# Review of nanobody mutants against a CSD domain-containing protein

Target, a cold-shock domain (CSD)-containing protein: MIKGTVDRYNEQNGFGFIKSETGENIFVHYTGIEMSGYKSLKPGQEVEFVIVEGQKGPQAARVRPVEQPVAGTTETSEETPNK

Starting nanobody: EVQLVESGGGVVQPGGSLRLSCAASGFTLSDYFMYWYRQAAGIERELIASILSDGSIHYVKSVKGRFTISRDNSENTMYLQMNSLRAEDTGLYYCAKLNYGGNFADLDWDDLRLYWGQGTLVTVSS

Predicted starting complex, target first:
């Protein structure tokens, strides 16, 4: 798994970019997000993922939040999008 | 010129079936990520299904098992077969196209968007 930060994400259209820890921008489509329910990301969200090479080049897959509860907040006991 | 023209909407009783078509022109449909969305009155458009350029298919939970997305590359047309229709399926149905079909390493975020058809109305009366 590679770590990165969501740079941009359009929640209604289901795509965006993750800036990897090595500085590259990687396209993410909602179908590559590992969450239950409607899959969404927020700008600035820390994630882990893998890069897959398809016919359209690299994209992020198996994208999931880095599980680190924020003080005073619990994101979820199950993987649900916060949309 | 890129065009998406939806058709096949109509009035149907609960439990009925409809088949929607999205005829595409100005591009090769199988080269792009393609989507079906719907919009009920007073609600934002919601994604319901997608077929990606590699042929992979995805559905939201509310339609999975009832709706089937497909495409016919020789007709440059995408379809949505809707079975076991319910009153809550009533709405305006849109097909949509990701406006970029090239290599994602070359993608310009500032130009990335969906291109929309005009929609076709589905009414499930009960």
């Amino acid at each position: 798994m590679i770590k990165g930060t969501v740079d941009r994400y359009n929640e209604q259209n289901g795509f965006g970019f993750i800036k990897s820890e090595t500085g590259e921008n990687i396209f993410v489509h909602y179908t590559g997000i590992e969450m239950s329910g409607y899959k969404s990301l927020k700008p600035g969200q820390e994630v882990e993922f893998v890069i897959v090479e398809g016919q359209k080049g690299p994209q992020a897959a198996r994208v999931r939040p880095v599980e680190q509860p924020v003080a005073g907040t619990t994101e979820t006991s199950e993987e649900t999008p916060n949309k | 010129e890129v065009q998406l023209v939806e058709s096949g909407g109509g009035v149907v009783q609960p439990g009925g079936s409809l088949r929607l078509s999205c005829a595409a022109s100005g591009f090769t449909l199988s080269d792009y990520f393609m989507y079906w969305y719907r919009q009920a009155a007073g609600i934002e458009r919601e994604l319901i299904a997608s077929i990606l350029s590699d042929g992979s298919i995805h559905y939201v939970k509310s339609v999975k098992g009832r709706f089937t997305i497909s495409r016919d590359n020789s007709e440059n047309t995408m379809y949505l077969q809707m079975n076991s229709l319910r009153a809550e399926d009533t709405g305006l149905y849109y097909c949509a196209k990701l406006n970029y079909g090239g290599n994602f390493a070359d993608l310009d975020w500032d130009d990335l968007r969906l291109y929309w058809g005009q929609g076709t109305l589905v009414t499930v009366s009960s």

The site centred on the target's strand residues Phe15, Phe17, Phe27 and His29. Around them lay Arg8 to Asn13, helical Tyr30 and Thr31, and a loop carrying Gln55 and Lys56 that led into Pro58 and Gln59. The nanobody's CDR3 covered the three phenylalanines and reached the Lys56 loop, while CDR1, CDR2 and the framework met His29 to Thr31.

All structures and binding effects described here were predicted by computer, and none was measured in a laboratory. Numbering is sequential along each chain and follows no antibody scheme. Each mutant was made from and compared with the reference, the best design up to that point.

## Alanine in place of Asn103

Alanine in place of Asn103 in CDR3 made the nanobody far less likely to bind, by the model. The asparagine had only grazed the target's Lys56, Gly57 and Pro58, yet the mutant could not be placed reliably. Such light contacts did not explain the loss, though asparagine may have supported the loop's shape.

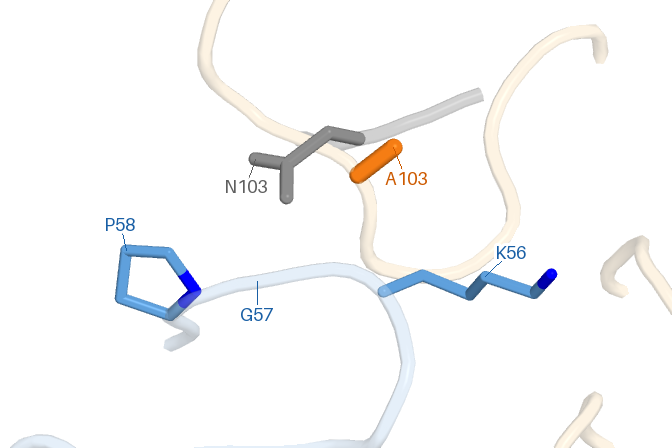
Alanine (orange) in place of Asn103 (gray), with the target's Lys56, Gly57 and Pro58 in blue. Dashes in these pictures mark polar contacts in a single prediction; only those that persist from model to model count as bonds in the text.

## Aspartate in place of Gly102

With aspartate in place of Gly102, also in CDR3, predicted binding became less likely. Glycine had made only glancing contact with the target's Lys56, and the mutant's pose was uncertain. A nearby lysine might seem to invite an acid, but glycine's backbone freedom perhaps mattered more.

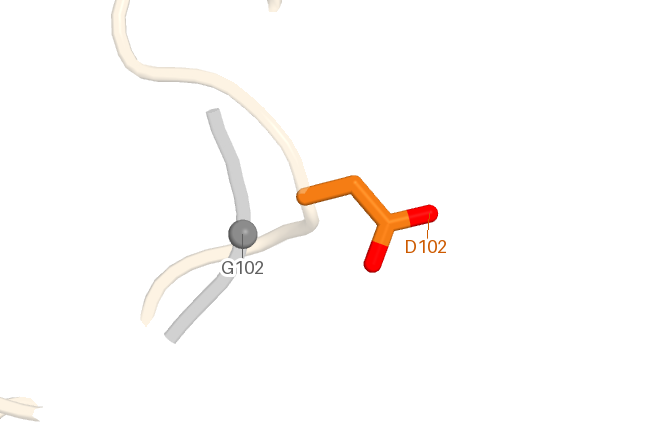
Aspartate in place of Gly102, with no target residue near enough to be drawn.

## Tyrosine in place of Phe104

The model judged a mutant with tyrosine in place of Phe104 much less likely to bind. This CDR3 phenylalanine had rested against the target's Phe27, Lys56 and Gln59 and shared a backbone-to-backbone hydrogen bond with Lys56. No dependable complex emerged for the mutant, possibly because the added hydroxyl lacked room or a polar partner.

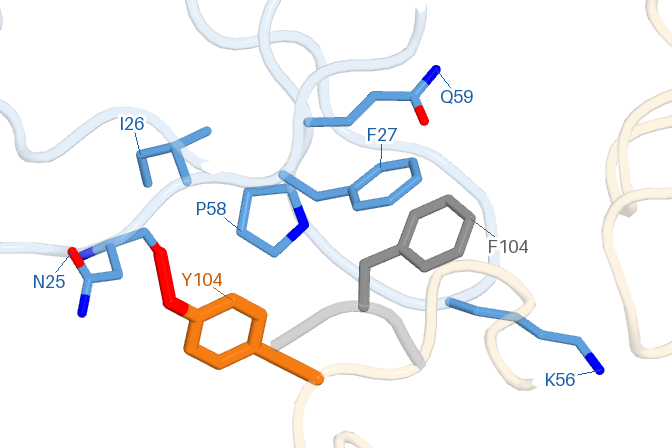
Tyrosine in place of Phe104, with target residues including Phe27, Lys56, Pro58 and Gln59.

## Threonine in place of Ser53

Threonine in place of Ser53 in CDR2 left the computed likelihood of binding about the same. Serine had just brushed the target's Lys56, whereas threonine packed against it and hydrogen-bonded to Gln55. The added contacts brought no clear advantage, and serine was kept.

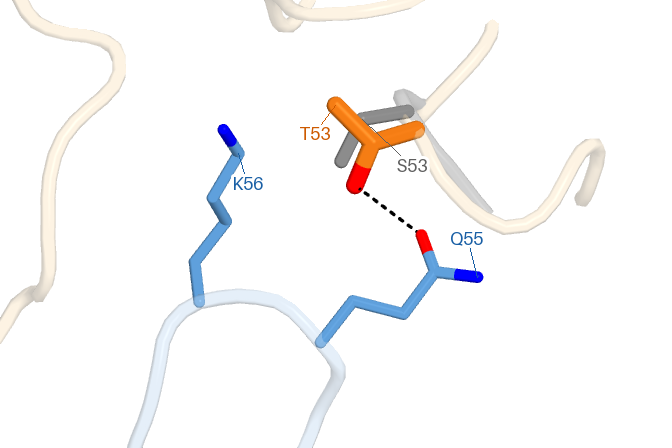
Threonine in place of Ser53, beside the target's Gln55 and Lys56.

## Tyrosine in place of Ser50

Binding was far less likely, by the model, with tyrosine in place of Ser50 in CDR2. The serine had hydrogen-bonded to the target's Tyr30, and the mutant found no convincing pose. Tyrosine also has a hydroxyl, but carries it beyond a large ring that probably did not fit.

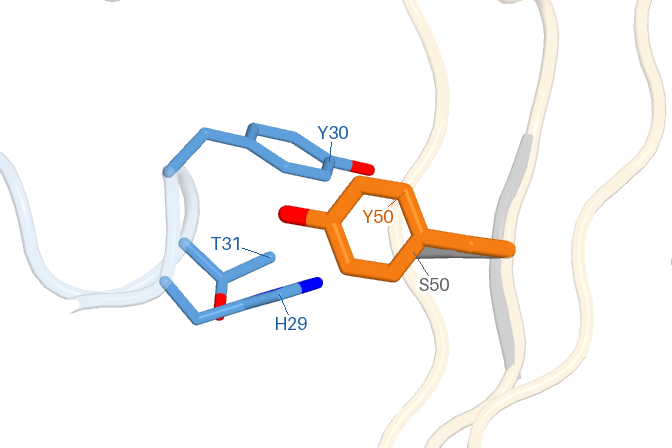
Tyrosine in place of Ser50, laid onto the reference's pose, with the target's His29, Tyr30 and Thr31.

## Histidine in place of Leu114

Histidine in place of Leu114 in CDR3 lowered the predicted chance of binding. Leucine had lain against the target's Asn13 and Phe15, while the mutant's placement was unresolved. A polar ring was plausibly a poorer cover for Phe15. The starting design remained the reference.

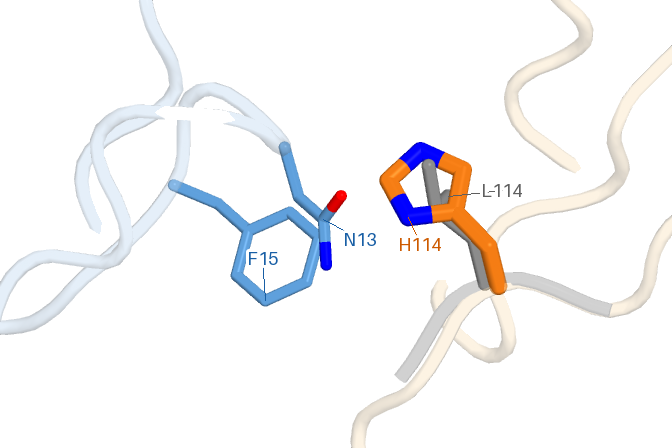
Histidine in place of Leu114, overlaid on the reference's pose, with the target's Asn13 and Phe15.

## Tyrosine in place of Phe33

Tyrosine in place of Phe33 in CDR1 made the nanobody more likely to bind, by the model, and this mutant became the reference. The ring still packed against the target's His29, and its new hydroxyl hydrogen-bonded to Gln59. That bond appeared to outweigh a lost contact between the binder's Leu52 and the target's His29.

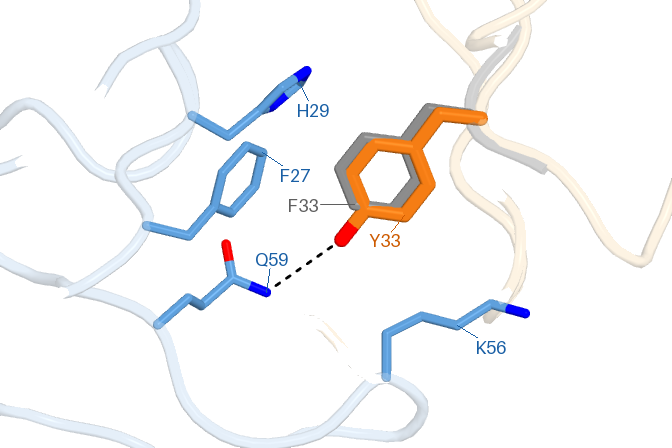
Tyrosine in place of Phe33, with the target's Phe27, His29, Lys56 and Gln59.

## Isoleucine in place of Leu114

With isoleucine in place of Leu114, the modelled likelihood of binding fell sharply. Leucine's packing against the target's Asn13 and Phe15 gave way to an uncertain pose. Isoleucine is similarly hydrophobic but branches nearer the backbone, so this result and the histidine one together suggested a need for leucine's shape.

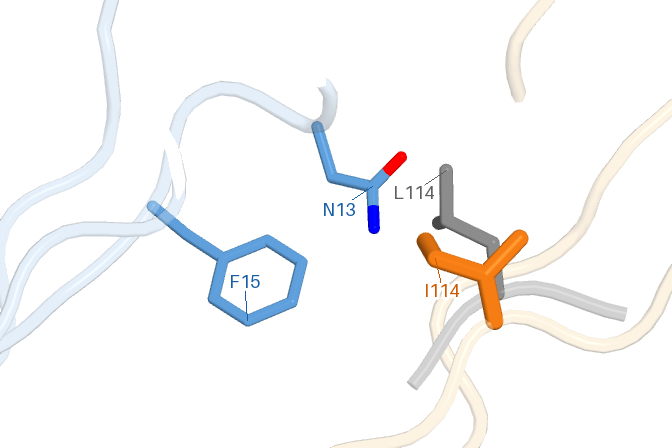
Isoleucine in place of Leu114, next to the target's Asn13 and Phe15.

## Aspartate in place of Tyr35

A mutant carrying aspartate in place of Tyr35 in CDR1 was predicted to be far less likely to bind. Tyrosine had both packed against and hydrogen-bonded to the target's His29. The mutant had no reliable pose, and the short, charged aspartate probably could not reproduce either interaction.

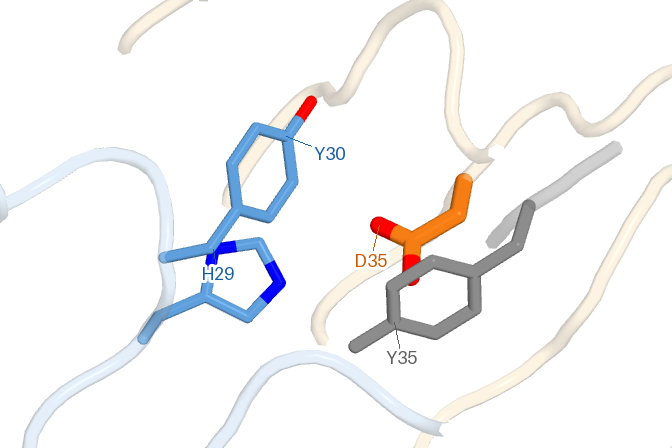
Aspartate in place of Tyr35, with the target's His29 and Tyr30.

## Tryptophan in place of Tyr33

Tryptophan in place of Tyr33 made binding much less likely in the model, so tyrosine stayed. It had offered a ring to the target's His29 and a hydroxyl to Gln59, whereas the mutant could not be positioned with confidence. Tryptophan was probably too bulky, since phenylalanine had been accommodated without any hydroxyl.

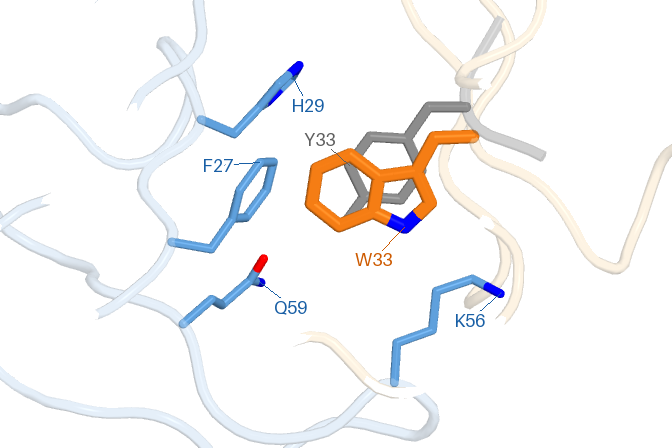
Tryptophan in place of Tyr33, among the target's Phe27, His29, Lys56 and Gln59.

## Methionine in place of Leu98

The model rated the nanobody more likely to bind with methionine in place of Leu98 in CDR3, and the mutation joined Tyr33 in the reference. Leucine had packed against the target's Phe15, and methionine reached both Phe15 and Phe27. Its longer, flexible side chain seemed better suited to spanning the two rings.

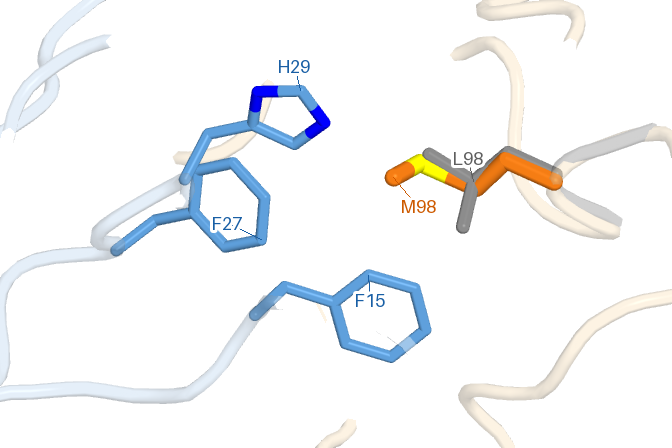
Methionine in place of Leu98, with the target's Phe15, Phe27 and His29.

## Lysine in place of Asp108

Lysine in place of Asp108 in CDR3 raised the predicted likelihood of binding and was carried forward. Aspartate had made no lasting target contact, and lysine only skimmed the target's Phe17. Relative to the reference, the binder's Trp109 gained packing against the target's Tyr9 and Asn10 and lost it against Phe15, while the binder's Asp110 lost its salt bridge to the target's Arg8. The charge reversal may have let the loop settle differently, but these mixed changes gave no clear explanation.

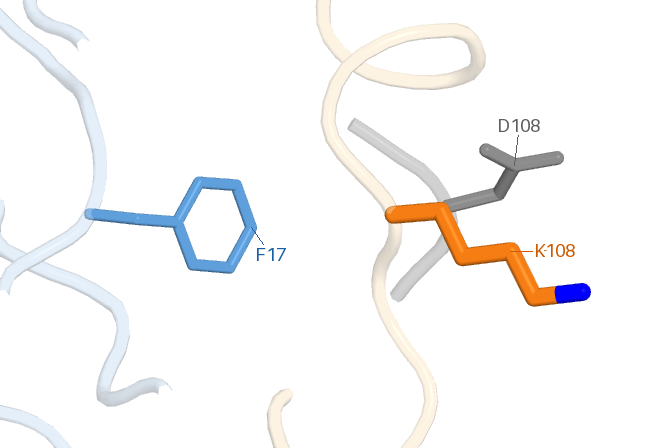
Lysine in place of Asp108, near the target's Phe17.

## Tyrosine in place of Phe104, with Lys108 present

On the updated reference, tyrosine in place of Phe104 was far less likely to yield binding, by the model. It kept the packing against the target's Phe27 and Lys56 and the backbone bond, but lost Gln59. The binder's Met98 also lost contact with the target's Phe15, suggesting that the hydroxyl disturbed packing beyond its own position.

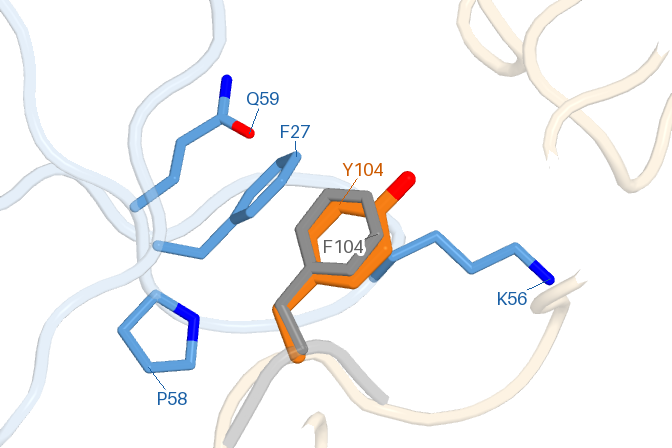
Tyrosine in place of Phe104, with the target's Phe27, Lys56, Pro58 and Gln59.

## Proline in place of Leu107

The computed chance of binding dropped steeply with proline in place of Leu107 in CDR3. Leucine had bridged the target's Phe17 and Phe27, and the mutant gave no trustworthy arrangement. Proline probably removed that reach while also constraining the backbone.

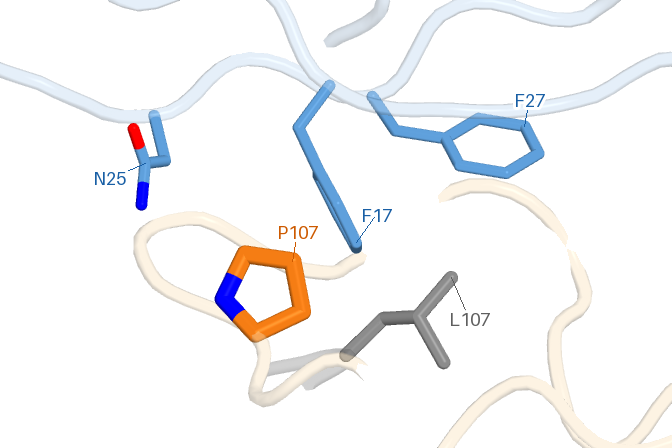
Proline in place of Leu107, with the target's Phe17, Asn25 and Phe27.

## Valine in place of Leu112

Valine in place of Leu112 in CDR3 left the nanobody far less likely to bind, according to the model. Leucine had packed against the target's Phe15 and Phe27, while valine met Phe15 and Phe17. The shorter side chain apparently could not reach Phe27, and touching another ring did not compensate.

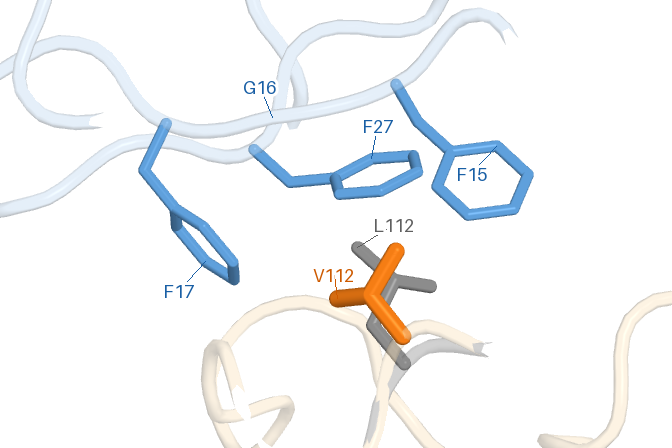
Valine in place of Leu112, with the target's Phe15, Gly16, Phe17 and Phe27.

## Tyrosine in place of Arg113

With tyrosine in place of Arg113 in CDR3, the model found binding more likely, and the mutant became the reference. Both side chains made only marginal contact with the target's Phe15, so the contacts did not account for the gain.

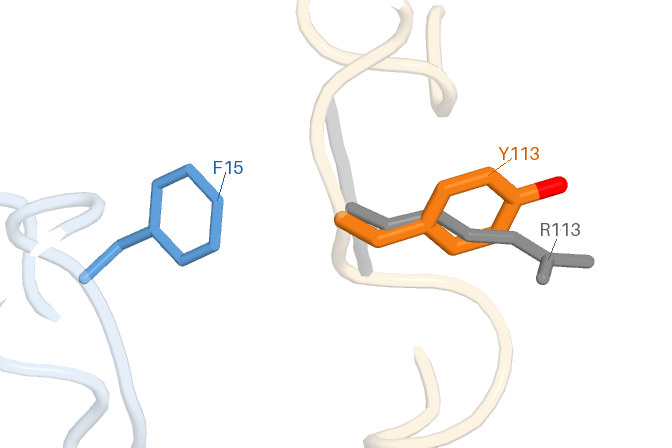
Tyrosine in place of Arg113, near the target's Phe15.

## Tyrosine in place of Phe104, with Tyr113 present

Tyrosine in place of Phe104 again made predicted binding far less likely. As before, it held the target's Phe27 and Lys56 but lost Gln59, and the binder's Met98 came away from the target's Phe15. A hydrogen bond from the backbone of the binder's Asp54 to the target's Gln55 also disappeared. New packing of the binder's Leu52 and Leu112 against the target's Thr31 and Gly16, respectively, evidently did not offset these losses.

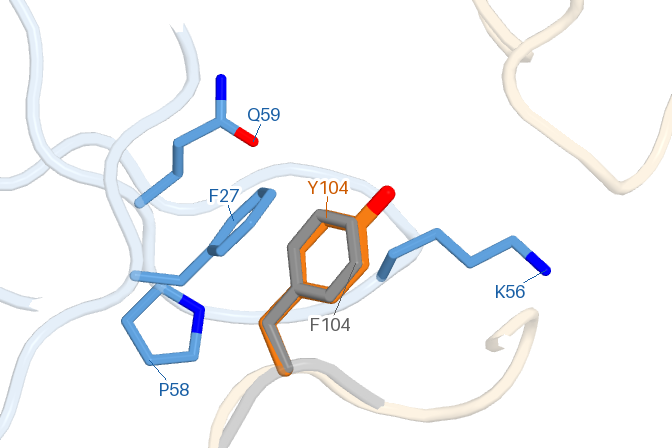
Tyrosine in place of Phe104, beside the target's Phe27, Lys56, Pro58 and Gln59.

## Threonine in place of Ser53, with Tyr113 present

A mutant with threonine in place of Ser53 was about as likely to bind as the reference, by the model, and was not kept. Serine had lightly touched the target's Gln55 and Lys56. Threonine packed against Lys56, but the binder's Asp54 lost its backbone hydrogen bond to the target's Gln55, perhaps an even trade.

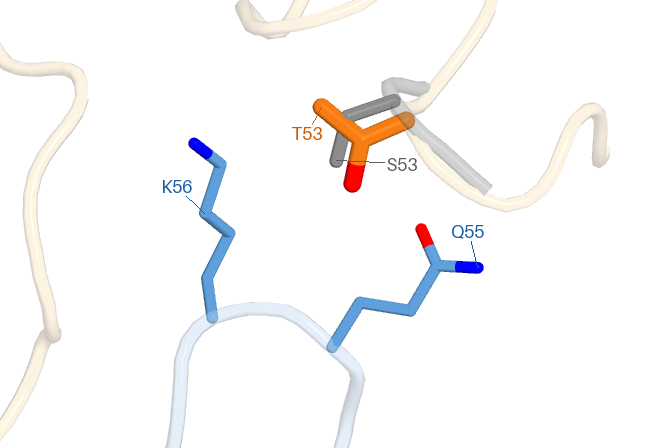
Threonine in place of Ser53, with the target's Gln55 and Lys56.

## Tyr33, Met98, Lys108 and Tyr113 together

The best design combined tyrosine in place of Phe33, methionine in place of Leu98, lysine in place of Asp108 and tyrosine in place of Arg113. By the model, it was far more likely to bind than the starting nanobody, and its interface was predicted with confidence.

Final nanobody: EVQLVESGGGVVQPGGSLRLSCAASGFTLSDYYMYWYRQAAGIERELIASILSDGSIHYVKSVKGRFTISRDNSENTMYLQMNSLRAEDTGLYYCAKMNYGGNFADLKWDDLYLYWGQGTLVTVSS

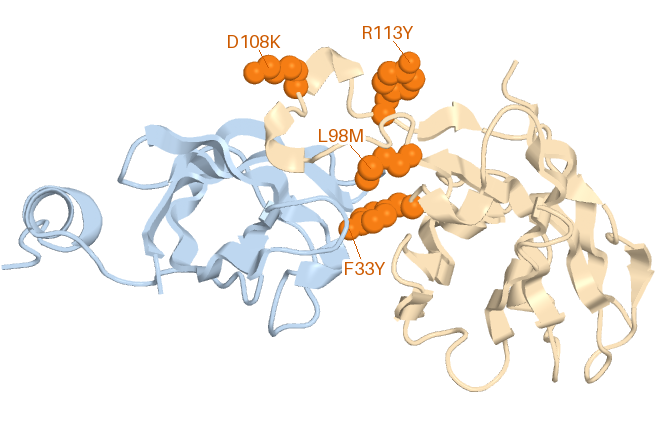
The whole final complex, with the target in pale blue, the nanobody in pale orange and the side chains that differ from the start as orange spheres.

## What this target wanted from a binder

The predictions favored closely fitted hydrophobic side chains over the target's Phe15, Phe17 and Phe27, supplied by the binder's Met98, Phe104, Leu107, Trp109, Leu112 and Leu114. Around that core, they favored the binder's Tyr33 and Tyr35 at the target's His29, with Tyr33 also bonding to the target's Gln59, and the small binder residue Ser50 opposite the target's Tyr30. Backbone hydrogen bonds from the binder's Asp31, Asp54, Gly101 and Phe104 held the target's Gln55 and Lys56. Lysine at binder position 108 and tyrosine at 113 were preferred despite little direct contact, while position 53 accepted serine or threonine.

The predictions disfavored extra bulk in the binder (tryptophan at 33, tyrosine at 50 or 104), aspartate at 35, and every tested replacement of the leucines at 107, 112 and 114, even conservative ones. They also favored keeping the binder's Gly102 and Asn103, which scarcely met the target but may have shaped the loop that presented Phe104.